# Side-chain swaps in a nanobody against RsbW

The nanobody covered a largely helical surface of the serine-protein kinase RsbW from Actinomycetota, where a run of acidic side chains lay beside a hydrophobic patch. All structures and outcomes here came from computer predictions assessed at the interface, and none was measured.

Target sequence: MTEETAAPSPGATDVRDAVTVRMPADSAYLSVLRTATAGLAARLDFTLDEIEDLRIGVDEACAMLLTQALPGTDLTTDFELTGDGMRISVSVLTADGRLPARDTFAWTVLSALAGEVDADAGPDDRVSIVLHKRRGVAETA

Starting nanobody: QVQLVETGGGLVQPGGSLRLSCTASGFTVISKPMTWYRQAPGKQRELVAVIMRYNKEIMYTDSVRGRFTISRDNTKNMVYLQMNSLKPEDTAVYYCNVLRSDSWGQGTQVTVSS

Residues were numbered sequentially along each chain, without an antibody numbering scheme. At the start, the binder's K32 and R53 faced the target's acidic D49, E52 and D53. Binder residues L47, V50, M59 and T61 gathered around target F105, while M52 and CDR3 covered the nonpolar surface nearby. Each mutant carried one swap, made on the best design so far.

## 1. L to W at position 99

The binder's L99, in CDR3, rested against target I56, V109 and L113. With tryptophan there, the mutant underperformed the starting design in silico by a wide margin. The prediction could not place it on the target with confidence, so the much larger indole ring probably lacked room. Leucine was retained.

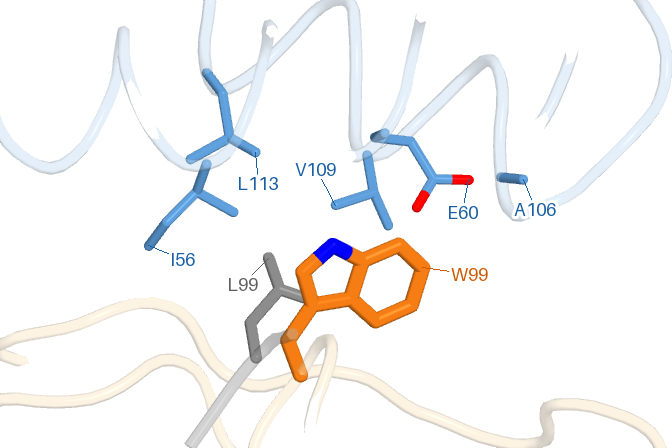
The swap of L to W at position 99 near target I56, V109 and L113, with the old side chain in gray, the new one in orange and target residues in blue. These views use one predicted model apiece and draw its polar contacts as dashes; the discussion ignores those that don't recur across predictions.

## 2. R to W at position 100

Next along CDR3, R100 lay against target I56 and D59 and formed a salt bridge with E60. The tryptophan mutant outperformed the starting design in silico and became the best design so far.

W100 gave up the salt bridge and the D59 contact, but still touched target I56 and E60 and reached A106, V109, L110 and L113. Burying a broad ring against these mostly nonpolar residues likely repaid the lost charge pair.

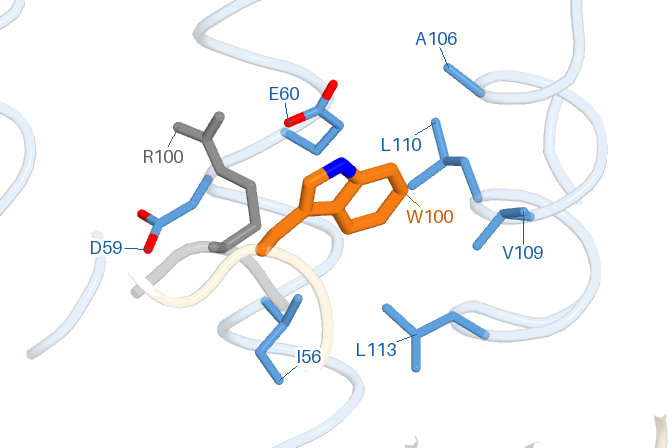
The swap of R to W at position 100, with target I56, D59, E60, A106, V109, L110 and L113.

## 3. P to F at position 33

In CDR1, P33 only grazed target D53 and L113. Phenylalanine in its place heavily underperformed the best design so far in silico and was dropped.

F33 did settle against target L113, but the binder's M52 lost its own contact with that residue. The ring may have displaced a useful neighbor, and removing proline may also have loosened the loop.

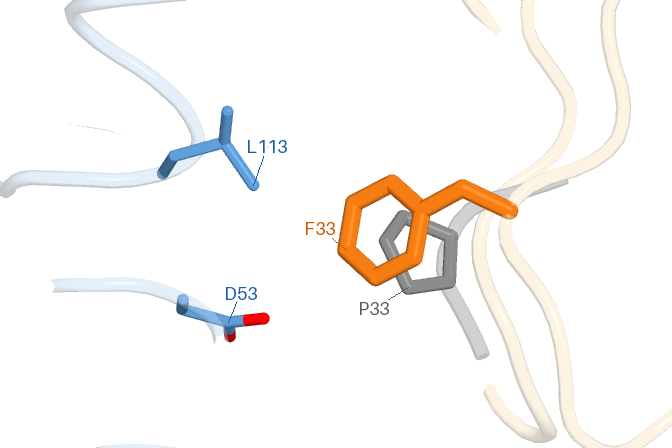
The swap of P to F at position 33, with target D53 and L113.

## 4. L to W at position 99, alongside W100

With W100 in place, the binder's L99 touched target V109 and L113. Tryptophan at 99 again underperformed severely in silico, and again no reliable binding arrangement emerged. The same result beside either arginine or tryptophan suggested that position 99 itself was short of space. The swap was discarded.

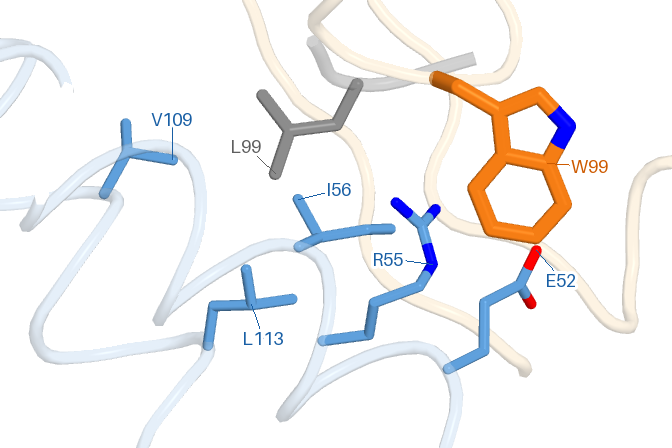
The swap of L to W at position 99, laid onto the earlier design's pose, with target I56, V109 and L113.

## 5. R to E at position 53

R53, in CDR2, leaned on target D49 and made salt bridges with D49, E52 and D53. In silico, the glutamate mutant underperformed the best design so far by a long way, so arginine stayed.

E53 put a negative charge close to target D53, and repulsion in place of attraction was the likely cost. Elsewhere, binder Y54 came to rest on target D49 and binder K56 paired with target D53, while binder M59 lost target T108. The added contacts evidently did not compensate.

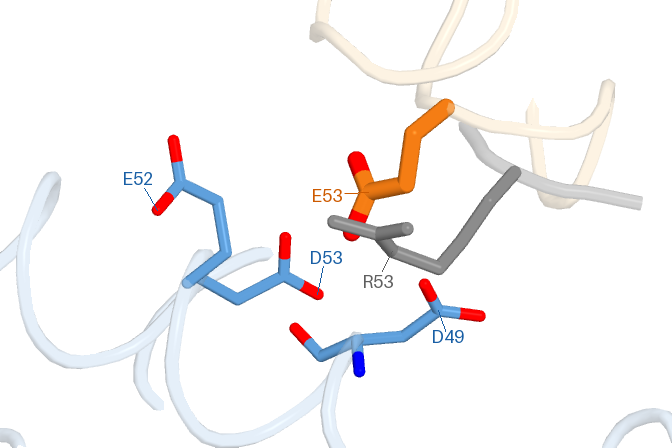
The swap of R to E at position 53, with target D49, E52 and D53.

## 6. Y to M at position 54

The neighboring CDR2 residue, Y54, made a hydrogen bond to target D49. Methionine underperformed in silico and was not kept. M54 had no consistent contact with the target, probably because it lacked the hydroxyl group that tyrosine could offer a carboxylate.

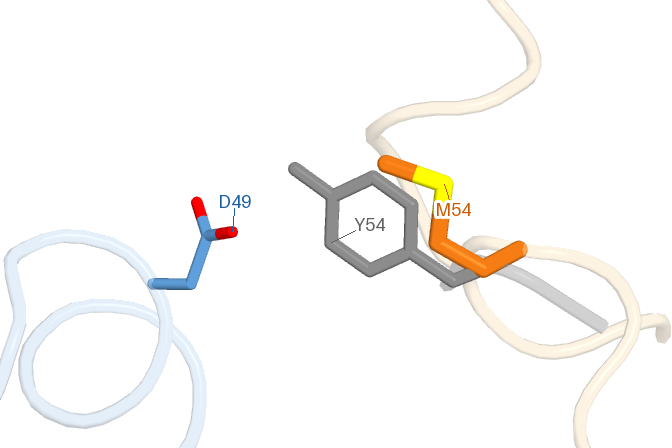
The swap of Y to M at position 54, with target D49.

## 7. R to Q at position 53

This swap replaced the binder arginine that bridged target D49, E52 and D53 with a neutral, polar side chain. The mutant greatly underperformed the best design so far in silico and was set aside.

Q53 managed only a hydrogen bond to target D53. Since glutamine brought no repulsion, losing arginine's salt bridges appeared to be costly in itself.

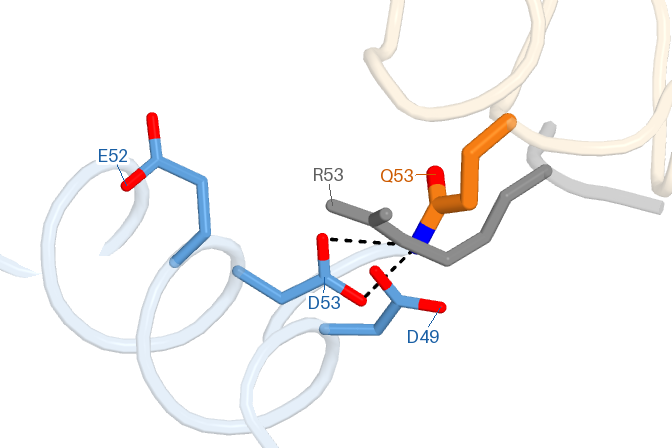
The swap of R to Q at position 53, with target D49, E52 and D53.

## 8. L to V at position 99

The binder's L99, still against target V109 and L113, was shortened to valine. This mutant outperformed its parent in silico, and the pairing of V99 with W100 became the best design so far.

V99 merely brushed target I56, V109 and L113, while binder P33 now sat against L113. A smaller side chain may have let the surrounding residues seat more closely, which would also fit tryptophan's poor showing at this position.

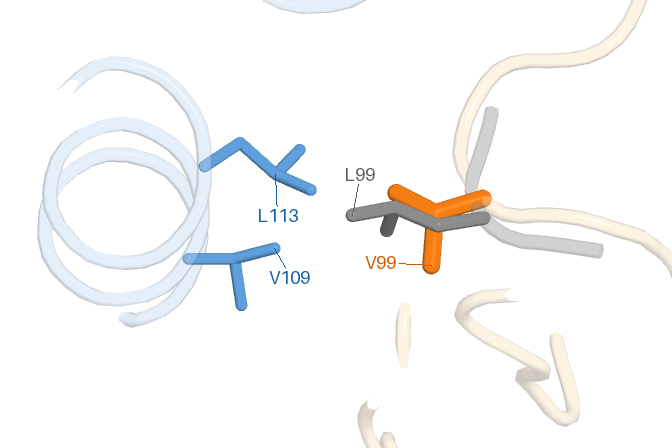
The swap of L to V at position 99, with target V109 and L113.

## 9. R to Y at position 53

In the updated design, R53 kept its salt bridges to target D49, E52 and D53, lay against both aspartates and hydrogen-bonded to the backbone of D49. Tyrosine underperformed sharply in silico, leaving the best design so far unchanged. The mutant's placement on the target was uncertain. A rigid, uncharged ring was presumably a poor partner for clustered carboxylates.

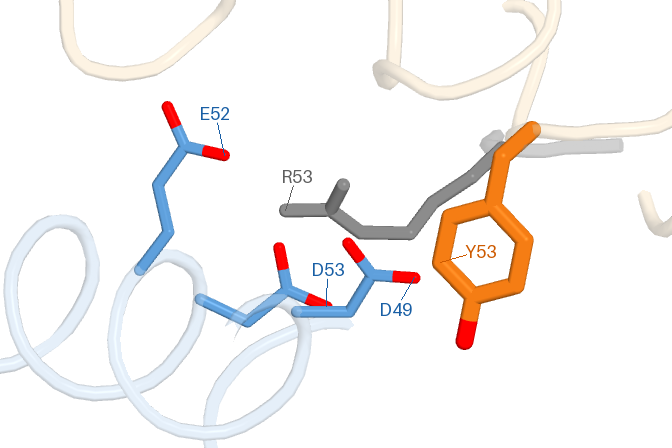
The swap of R to Y at position 53, laid onto the earlier design's pose, with target D49, E52 and D53.

## 10. M to Y at position 52

M52, in CDR2, covered target A112 and L113. The tyrosine mutant underperformed by a large margin in silico and was not carried forward. No trustworthy pose was found, but a plausible reading was that flexible methionine fitted a nonpolar space that a stiff ring with a polar tip could not.

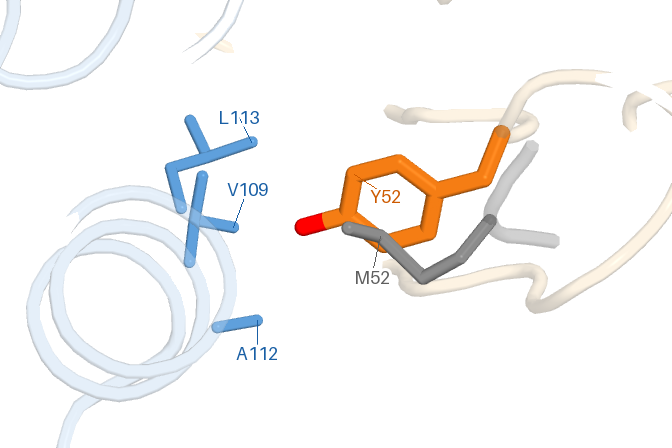
The swap of M to Y at position 52, with target V109, A112 and L113.

## 11. R to K at position 53

Lysine preserved the positive charge with which the binder's R53 engaged target D49, E52 and D53. In silico, this mutant underperformed the best design so far by a wide gap, and arginine remained.

K53 still touched target D49, hydrogen-bonded to its backbone and paired with D53. The salt bridges to D49 and E52 were gone, however, and binder L47 lost target V109. Charge alone seemed insufficient: arginine's broad guanidinium group can span several carboxylates more readily than lysine's compact amine.

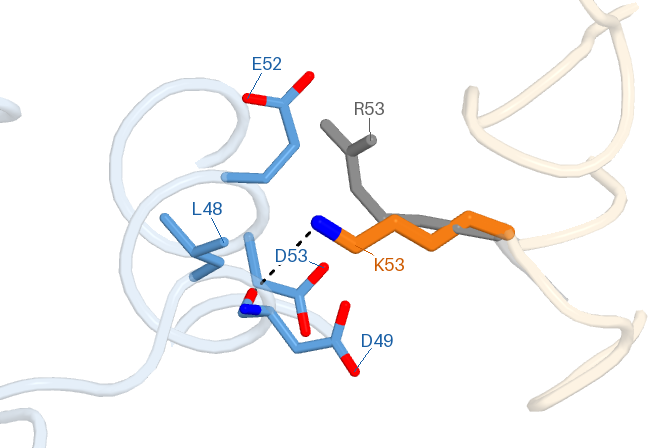
The swap of R to K at position 53, with the old binder laid onto the new pose beside target D49, E52 and D53.

## 12. V to L at position 50

V50, in CDR2, nestled against target F105 and V109. With leucine, the design underperformed in silico, so valine was kept.

L50 held on to target V109 but not F105, and binder R53 lost its hydrogen bond to the backbone of target D49. The longer side chain may have nudged CDR2 out of position.

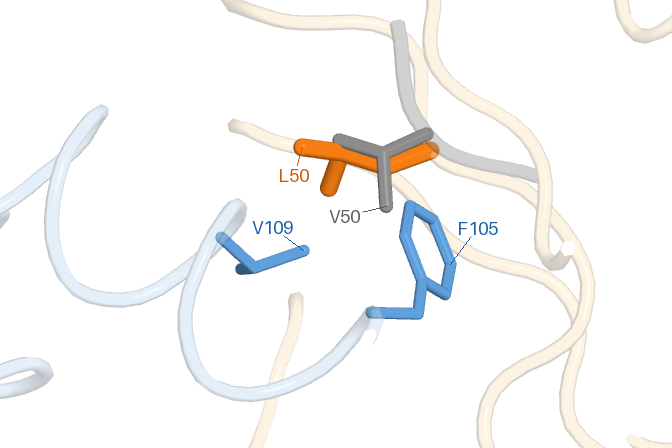
The swap of V to L at position 50, with target F105 and V109.

## 13. W to V at position 100

W100 spread across target I56, E60, A106, V109, L110 and L113, and also made a hydrogen bond to E60. The valine mutant heavily underperformed the best design so far in silico and could not be docked convincingly. Valine was probably too short to cover this patch, and its side chain had no hydrogen-bond donor. Tryptophan stayed.

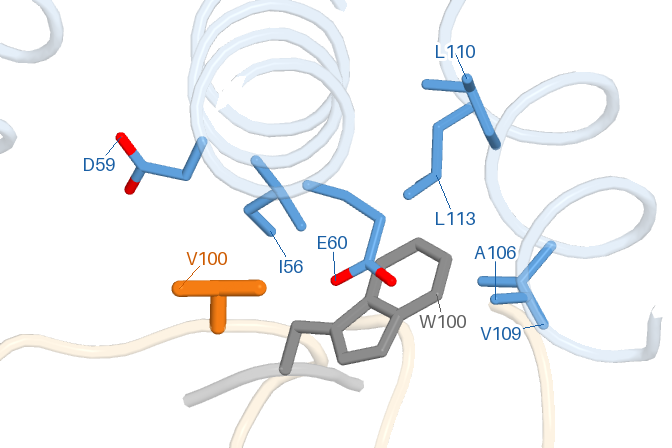
The swap of W to V at position 100, with target I56, E60, A106, V109, L110 and L113.

## 14. M to W at position 59

The binder's M59, in CDR2, lay along target F105 and A112. Tryptophan here underperformed drastically in silico and was rejected. Without a dependable pose the cause stayed uncertain, though the ring may have been too bulky to sit beside the target helix.

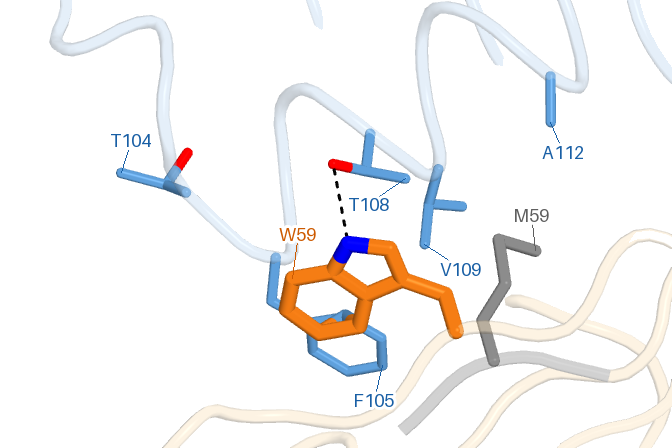
The swap of M to W at position 59, with target F105, T108, V109 and A112.

## 15. K to L at position 32

K32, in CDR1, rested on target E52 and formed a salt bridge with it. The leucine mutant underperformed the best design so far in silico, and lysine was retained.

L32 hardly reached target E52, and binder R53 also lost its salt bridge to that residue. Lysine likely supplied a complementary charge and helped keep the neighboring charge pairs aligned.

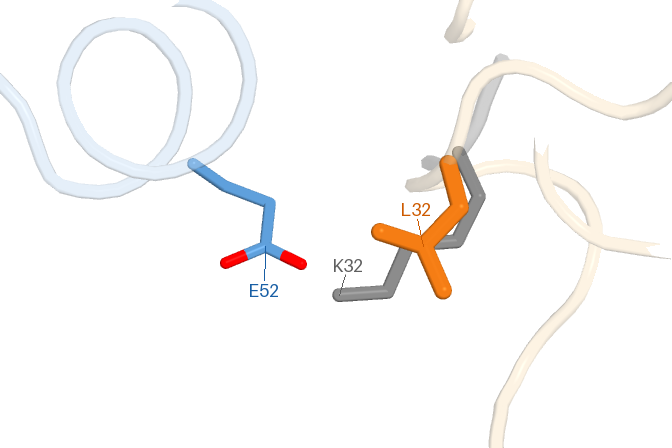
The swap of K to L at position 32, with target E52.

## The resulting design

The best design overall carried two swaps, L to V at position 99 and R to W at position 100. It far outperformed the starting nanobody in silico, although its predicted interface was only moderately confident. That interface also included a salt bridge between binder D102 and target R34, which no mutant probed.

Final nanobody: QVQLVETGGGLVQPGGSLRLSCTASGFTVISKPMTWYRQAPGKQRELVAVIMRYNKEIMYTDSVRGRFTISRDNTKNMVYLQMNSLKPEDTAVYYCNVVWSDSWGQGTQVTVSS

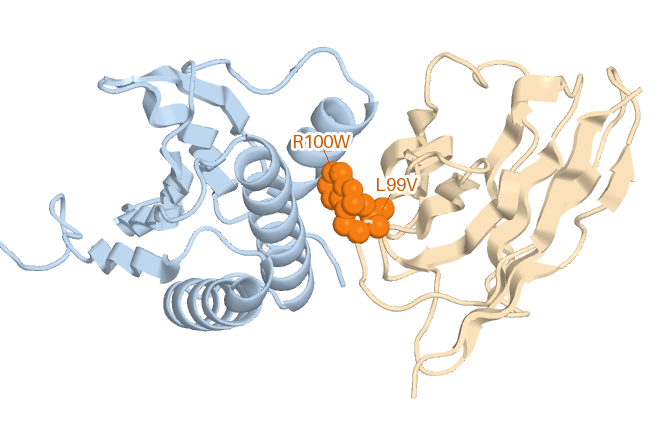
The whole final complex, with the target in pale blue, the binder in pale orange and the side chains that differ from the start as orange spheres.

## What the predictions favored on this surface

Opposite the target's acidic D49, E52 and D53, the predictions favored arginine specifically at binder position 53, where acidic, neutral and even lysine replacements fared much worse. Lysine at 32 and a hydrogen-bonding tyrosine at 54 were each preferred to a nonpolar substitute.

On the hydrophobic patch, they favored one large aromatic, W100, reaching from target I56 and E60 across to A106, V109, L110 and L113, with a small valine beside it at 99. Around target F105, V109, A112 and L113, compact or flexible nonpolar residues suited the binder: P33, V50, M52 and M59, supported by the untested framework residues L47 and T61.

The swaps to avoid, on these predictions, were aromatic rings at binder positions 33, 52, 53, 59 and 99, a longer side chain at 50, a small one at 100, and any loss of positive charge facing the acidic cluster.